Recognition of a Nocardiopsis nuclear transport factor 2 family protein by an antibody Fv

The Fv covers a largely helical surface of a nuclear transport factor 2 family protein from Nocardiopsis. Exposed hydrophobic side chains lie among charged ones here, with loops along the margins. All structures and binding outcomes below come from calculation, and none has been measured.

Target: MPQSPGGPPPPPTSASVSSIGVEHALLSYLYLDRGDPDGYASLVDGAARFEHPGFPVAFGSEEAAALVLKCYGSSGIHRPRRVVAADGDVVVTGVLTRRAGGGDDQEFADLFAITEHGLLSSWRRYHRPTG

Starting design: VH: DVQLQESGPSLVKPSQTLSLTCSVTGDSIRLYRLSWIRKFPGNRLEYMGFVLSLGSTGYNPSLKSRISITRDTSKNQYYLDLNSVTTEDTATYYCANFMPKYWGQGTLVTVSA VL: DIVLTQSPATLSVTPGNSVSLSCRASQSINKNLHWYQQKSHESPRLLIKYASTSLSGIPSRFSGSGSGTDFTLSINSVETEDFGMYFCQQSYLMIKTFGGGTKLEIK

In silico complex, binder last:
Amino acid sequence: MPQSPGGPPPPPTSASVSSIGVEHALLSYLYLDRGDPDGYASLVDGAARFEHPGFPVAFGSEEAAALVLKCYGSSGIHRPRRVVAADGDVVVTGVLTRRAGGGDDQEFADLFAITEHGLLSSWRRYHRPTG
Amino acid sequence: DVQLQESGPSLVKPSQTLSLTCSVTGDSIRLYRLSWIRKFPGNRLEYMGFVLSLGSTGYNPSLKSRISITRDTSKNQYYLDLNSVTTEDTATYYCANFMPKYWGQGTLVTVSA
Amino acid sequence: DIVLTQSPATLSVTPGNSVSLSCRASQSINKNLHWYQQKSHESPRLLIKYASTSLSGIPSRFSGSGSGTDFTLSINSVETEDFGMYFCQQSYLMIKTFGGGTKLEIK
Repeated sequence: MPQSPGGPPPPPTSASVSSIGVEHALLSYLYLDRGDPDGYASLVDGAARFEHPGFPVAFGSEEAAALVLKCYGSSGIHRPRRVVAADGDVVVTGVLTRRAGGGDDQEFADLFAITEHGLLSSWRRYHRPTG
Repeated sequence: DVQLQESGPSLVKPSQTLSLTCSVTGDSIRLYRLSWIRKFPGNRLEYMGFVLSLGSTGYNPSLKSRISITRDTSKNQYYLDLNSVTTEDTATYYCANFMPKYWGQGTLVTVSA
Repeated sequence: DIVLTQSPATLSVTPGNSVSLSCRASQSINKNLHWYQQKSHESPRLLIKYASTSLSGIPSRFSGSGSGTDFTLSINSVETEDFGMYFCQQSYLMIKTFGGGTKLEIK
């Protein structure tokens, strides 16, 4: 949805839920980069399913937070560039700026699904292969 | 390490607007979701509404025509305005951050003539 | 709107005995149910998150269980510092609701 300067936000509807989902997806990077599993888990639905290649599927908000922090916690700073939301999906693209000695910066795309109540219900990370 | 503190008048007359401030220390409020919650005499808790990190708000339908939650990121503060109060709005008012869950100490507001 | 019904409203217990507090949701909320303790003149204190996960620093005698619509907070071997109000809260919706509370008092 384009931002409407000067207009009030619409009443709670599918668009309002989508906006809440976008806020949760973006805030997830702040909690992730800070190493805050409780903050991260608070954004995730209790019946969520998070997955990442090479790891067991994480079920529920606490396992989801643990998985994402294990994969990308303390690995650098996530810098979102674009976000697109439609039909219960939120896609974020950006760059993970690695710590010194941690390798090159990594372009990423995250596909989140959100519940009808704005909580994150699934996550998949895609990245440009580096070799 | 995040602390929240409510402030505002302890007495408000009926039909006036109740205005409270929540001051946050220990972190920037751009990183927080903030809720206002009140506790009535008799120990009943009511969730009033929230404001998210980018400014989106949501309000309890029972209060929707009377409530406004705003923020000022330069002052690291959140605000509650509740219009047209009656004696039934007498309660202890809390600001709180959900997950991690931090609560202010609460401020009692009495609505009486 | 999600209604949380807590029972019993009041629970009188002799210290050393164990109790269970019930919270029932008007619709399934999965595990999005949290338990708070509030003592006189204090702010609520989160004890259990997501039905069964204890917060750091919470005594092990507190435990939570349940999913869907039926949830239980258990206190094994109640101590005198445990009396006060206990509330459940749902986070399934963005507008939270609280149960009516259970008052735990010393018999």

Numbering is sequential along each chain. Binder residues are marked VH or VL, and each variant is made from and compared with the running best, initially the starting design.

The pair VH R33→F and VH M99→Y is predicted to destabilize the complex. The CDR-H1 arginine lies against target L27 and donates a hydrogen bond to S42, whereas phenylalanine finds no lasting partner. The new CDR-H3 tyrosine reaches target D38 and S42, but the pose shifts, and this gain apparently fails to compensate.

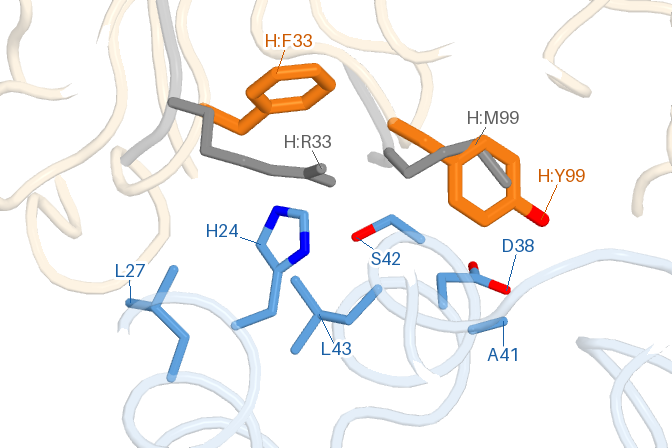
VH R33→F and VH M99→Y near target L27, D38 and S42, with old side chains in gray, new ones in orange and target residues in blue. Throughout, dashed lines are the polar contacts of just the one model drawn; a bond that most other predictions lack is treated as absent in the text.

Combining VH R30→S with VL Y92→R is predicted to be highly advantageous, and the variant becomes the running best. The contacts explain little. The serine only grazes target L30, and in CDR-L3 a tyrosine resting on target H117 gives way to an arginine loosely near D45, H117 and L119. A positive charge may suit the neighborhood of the aspartate, but neither mutation is tested alone.

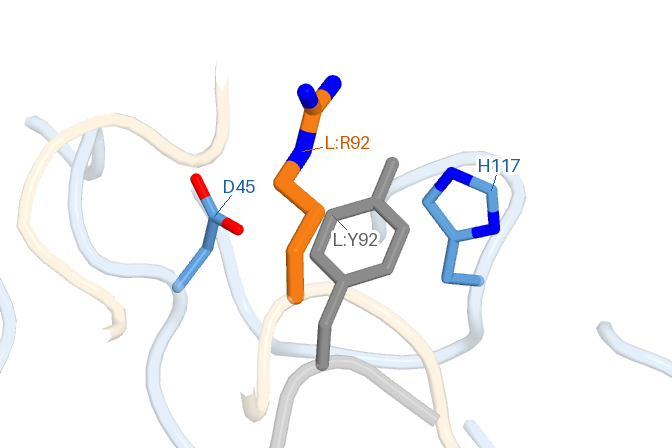
VL Y92→R beside target D45 and H117.

The calculation strongly disfavors VH L31→Y, VH L52→I and VH S56→Y together. In CDR-H2, the serine hydrogen bonds to target E23 through both backbone and hydroxyl, and tyrosine keeps neither interaction. The isoleucine loses touch with target I20, while the tyrosine at VH 31 retains target L30 but gives up R34 and a backbone hydrogen bond to Y31. Any of these losses could contribute.

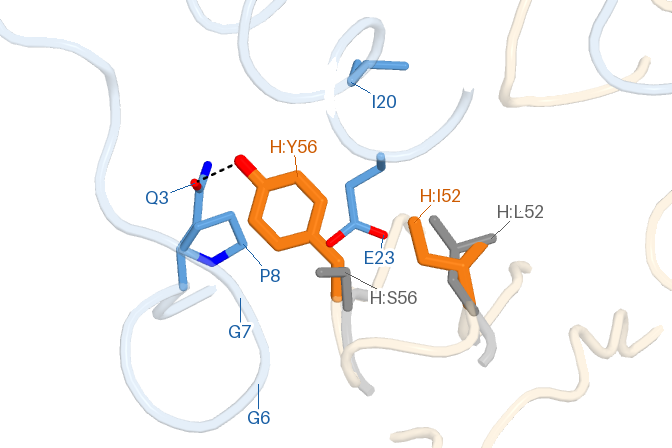
VH S56→Y and VH L52→I with target I20 and E23, the old binder laid onto the new pose.

A variant carrying VH D27→W and VH S56→P is predicted to be damaging. Tryptophan replaces a salt bridge to target R34 with simple packing. Proline, having neither a hydroxyl nor a backbone NH, cannot donate hydrogen bonds to target E23 and settles against A15 instead. Both exchanges trade polar pairing for nonpolar contact, a plausible source of the penalty.

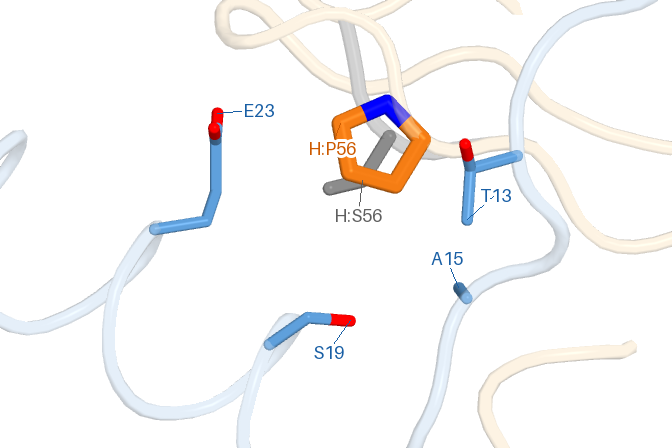
VH S56→P among target T13, A15, S19 and E23.

With VH F50→I, VL Y50→D and VL T53→D, the complex is predicted to be greatly destabilized. The CDR-L2 tyrosine spreads across target A41, S61 and E62, while aspartate offers just a hydrogen bond to S61. At VL 53, a hydrogen bond to target E62 becomes a close approach of like charges, probably repulsive. The VH mutation removes a faint contact with target I20.

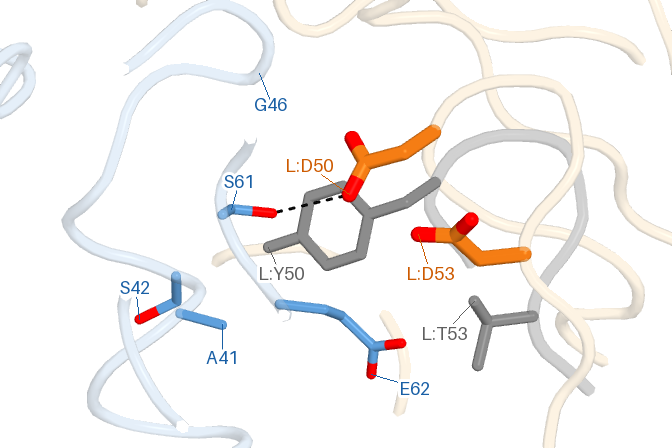
VL Y50→D and VL T53→D facing target A41, S61 and E62.

The set VH F50→D, VH Y59→F and VL Y50→R is also strongly disfavored. No reliable binding arrangement emerges, so the new contacts cannot be read. Charges replace aromatic rings that lay near target I20 and across A41, S61 and E62, which may be the difficulty.

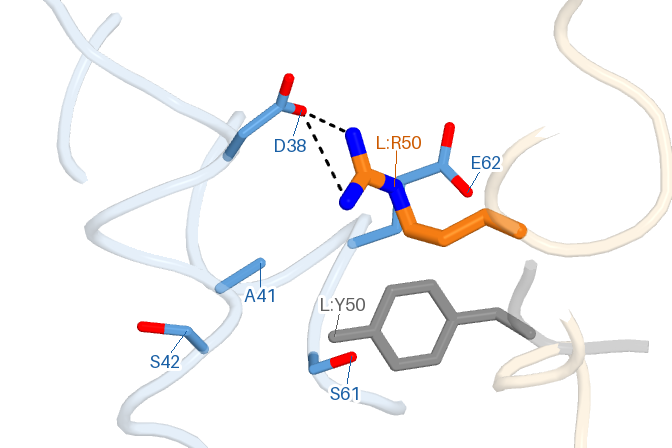
VL Y50→R with target D38, A41, S61 and E62.

Together, VH F98→Y, VL N30→I and VL R92→K are predicted to be tolerated, with no clear gain, and are not carried forward. The CDR-H3 ring leaves target S42 for Y31 and G39 and gains a hydrogen bond to D36. Isoleucine meets target A47 as asparagine did, and lysine keeps the positive charge while only brushing L119.

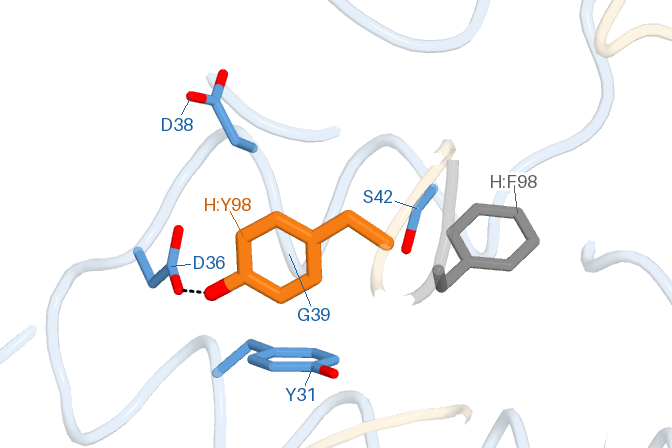
VH F98→Y near target Y31, D36, G39 and S42.

The calculation favors VH I29→L, VH S53→H and VH Y59→W, and all three enter the running best. Histidine extends the contact at VH 53 from target L27 to L30. Tryptophan turns a glancing approach into packing along target P12, T13 and S14, with a backbone hydrogen bond to S14. VH 29 has no persistent contact before or after, so the added coverage by the two rings is the likelier explanation.

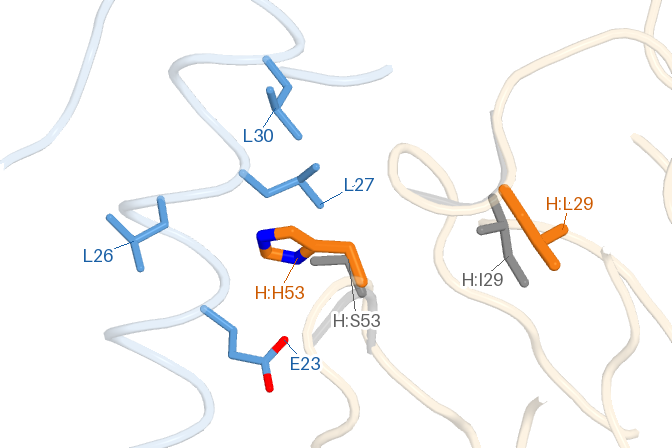
VH S53→H and VH I29→L with target E23, L26, L27 and L30.

Introducing VH L29→S, VH S56→H and VL R92→Y is predicted to be damaging. The new serine hydrogen bonds to target R34, and histidine reaches A15 and S19 while still bonding to E23. However, the backbone hydrogen bond from VH 56 to that glutamate disappears, and VL 92 returns to an uncharged ring against target H117. These changes may outweigh the added contacts.

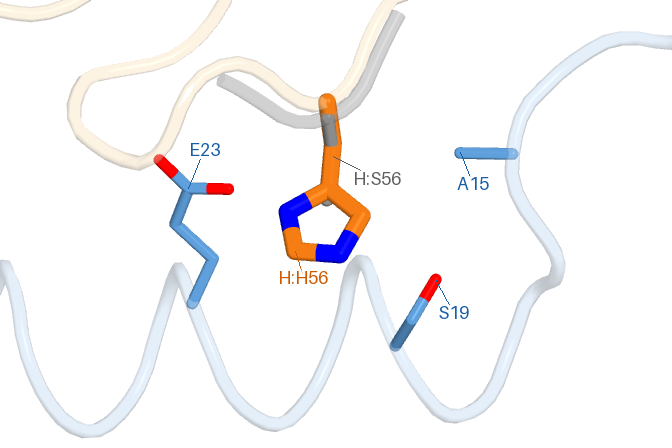
VH S56→H beside target A15, S19 and E23.

A large predicted destabilization follows VH D27→Q, VL Y50→F and VL R92→M. Glutamine loses the salt bridge to target R34, and methionine leaves a neutral side chain near D45. Phenylalanine keeps target A41 but no longer reaches S61 or E62, suggesting that the tyrosine hydroxyl helps the ring sit against this polar patch.

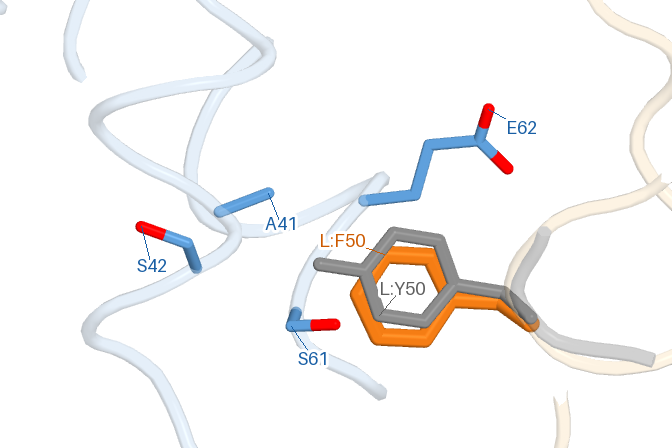
VL Y50→F near target A41, S61 and E62.

The combination of VH F50→W and VH S56→R is disfavored by the calculation. The larger ring loses contact with target I20. Arginine might be expected to pair with target E23, yet it hydrogen bonds to S19 and abandons the glutamate. A salt bridge appears between VL R92 and target D45, evidently without offsetting these losses.

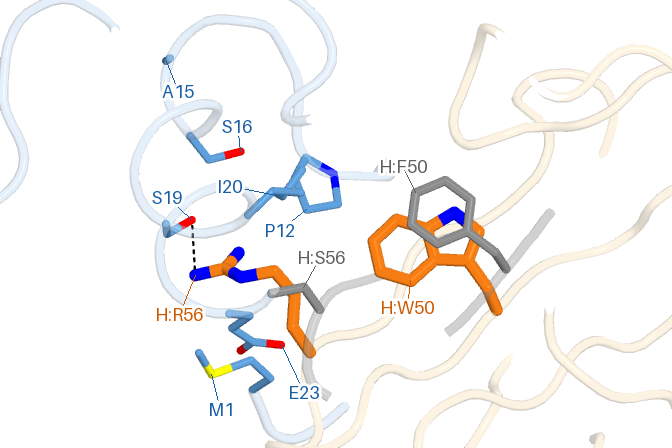
VH S56→R and VH F50→W with target S19, I20 and E23.

For VH L54→V with VL N32→I, the prediction is a less stable complex. Valine still touches target E23, but the backbone hydrogen bond is gone, perhaps because a β-branched residue alters the CDR-H2 turn. In CDR-L1, isoleucine fits more closely than asparagine against target D45 and G46, although it places a hydrocarbon beside a carboxylate.

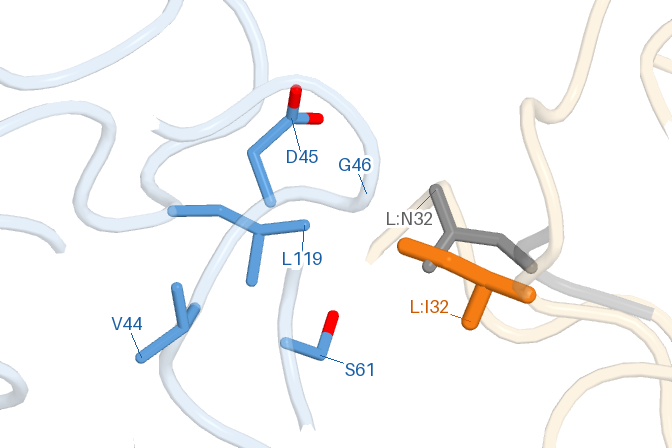
VL N32→I against target D45 and G46, with S61 nearby.

Pairing VH L31→D with VL N30→Y is predicted to stabilize the complex, giving a new running best. Aspartate accepts a hydrogen bond from target Y31, where leucine by this stage has no consistent contact. Tyrosine covers target G46 and A47, as asparagine did. Elsewhere, hydrogen bonds form from the VH G55 backbone to target E23 and from VL N32 to S61, and VL R92 pairs with D45. The VH D27 salt bridge to target R34 is lost, so it appears dispensable here.

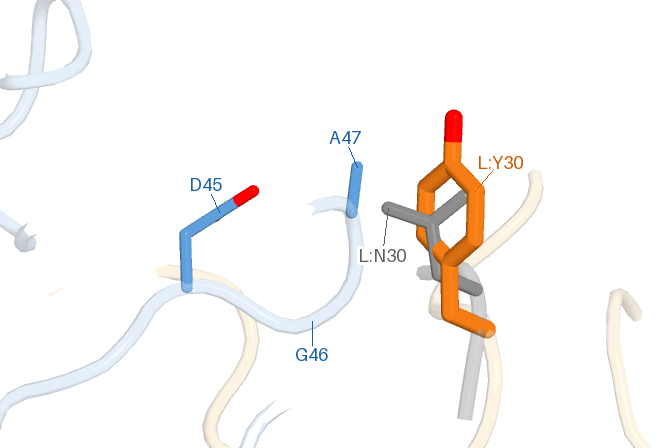
VL N30→Y beside target D45, G46 and A47.

The three mutations VH D31→N, VL R92→K and VL L93→V are predicted to be damaging, conservative though each is. Asparagine does not hold target Y31, and lysine fails to maintain the salt bridge to D45. Valine preserves the contact with target H117, which points to the polar losses as the more probable cause.

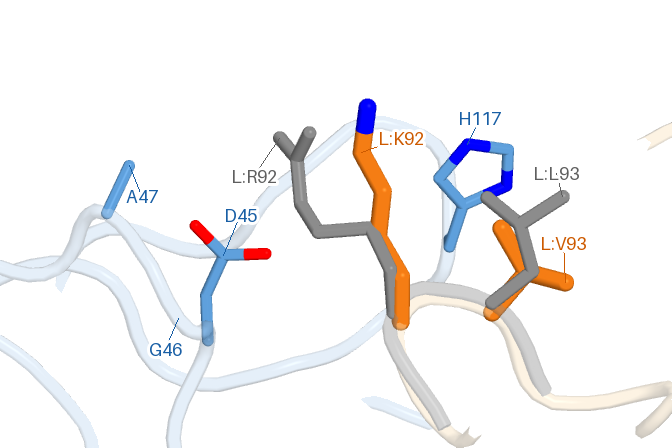
VL R92→K and VL L93→V near target D45 and H117.

When VH D31→G accompanies VL R92→L, the calculation strongly disfavors the result. Glycine reaches target Y31 only through a backbone hydrogen bond, and leucine cannot form a salt bridge with D45. The hydrogen bond between VL N32 and target S61 also goes, so the disruption seems to spread beyond the mutated positions.

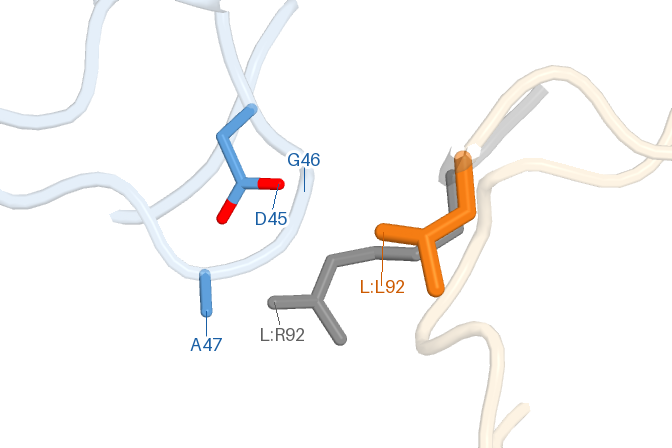
VL R92→L with target D45, G46 and A47.

A variant with VH R33→Y and VL R92→E is predicted to be tolerated, leaving the running best unchanged. Tyrosine gives up the arginine's hydrogen bonds to target Y31 and S42, and VH D31 also releases Y31. Glutamate brings a like charge close to target D45, though it hydrogen bonds to the G46 backbone. New packing of VH Y32 against target L27, L30 and Y31 may compensate. Neither arginine, it seems, is strictly required.

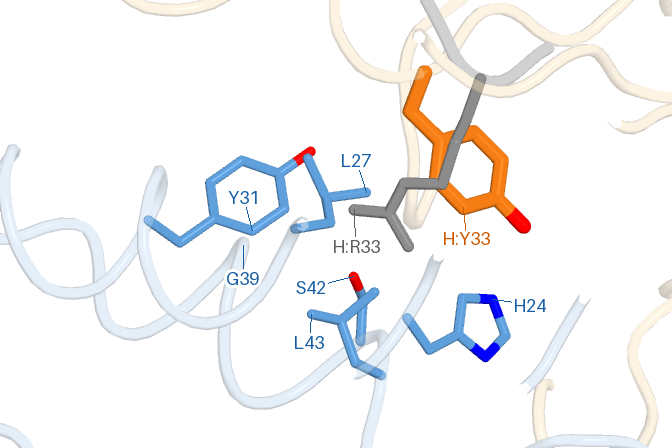
VH R33→Y among target H24, L27, Y31 and S42.

Making VH W59→Y and VL R92→Y is predicted to be severely damaging. Both restore starting residues. The smaller ring at VH 59 merely skims target P12 and S14, and VL 92 exchanges the salt bridge to target D45 for contact with H117. This agrees with the earlier gains involving these positions, without separating their contributions.

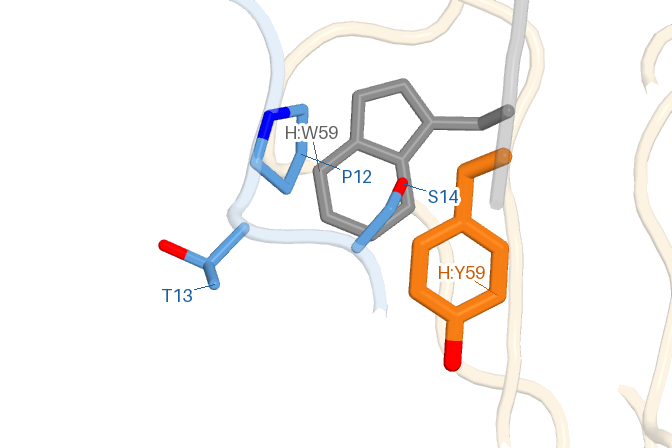
VH W59→Y beside target P12, T13 and S14.

The best design overall carries VH I29→L, R30→S, L31→D, S53→H and Y59→W, with VL N30→Y and Y92→R. It is strongly favored over the start, and its interface is modelled with confidence.

Final design: VH: DVQLQESGPSLVKPSQTLSLTCSVTGDSLSDYRLSWIRKFPGNRLEYMGFVLHLGSTGWNPSLKSRISITRDTSKNQYYLDLNSVTTEDTATYYCANFMPKYWGQGTLVTVSA VL: DIVLTQSPATLSVTPGNSVSLSCRASQSIYKNLHWYQQKSHESPRLLIKYASTSLSGIPSRFSGSGSGTDFTLSINSVETEDFGMYFCQQSRLMIKTFGGGTKLEIK

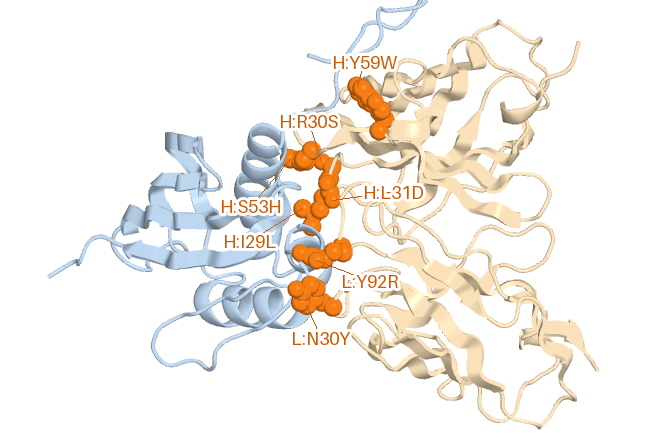
The whole final complex, with the target pale blue, the binder pale orange and side chains that differ from the start as orange spheres.

On the VH side, the predictions favor a CDR-H2 that surrounds target E23 with hydrogen bonds from the backbone of VH 53 to 56 and the hydroxyl of VH S56. Every variant replacing that serine fares worse, although always with other mutations present. Around this polar center, the favored design sets VH L52 against target I20, VH H53 against L27 and a broad ring, VH W59, along the P12 to S14 loop. VH D31 and R33 supply hydrogen bonds to target Y31, and VH F98 covers G39 and S42.

On the VL side, the predictions favor tyrosine at VL 50 across target A41, S61 and E62, a neutral hydrogen bonding group at VL 53, and nonpolar VL L93 and M94 near target H117. VL K49 and VH K101 provide positive charge for target D38. At VL 92, arginine near target D45 appears in the best design, and lysine and glutamate are tolerated in some combinations, whereas every variant introducing an uncharged residue there is disfavored. The calculations also argue against acidic residues facing target E62, replacing VH F50, and giving up the hydrogen bonds around target E23 for additional packing.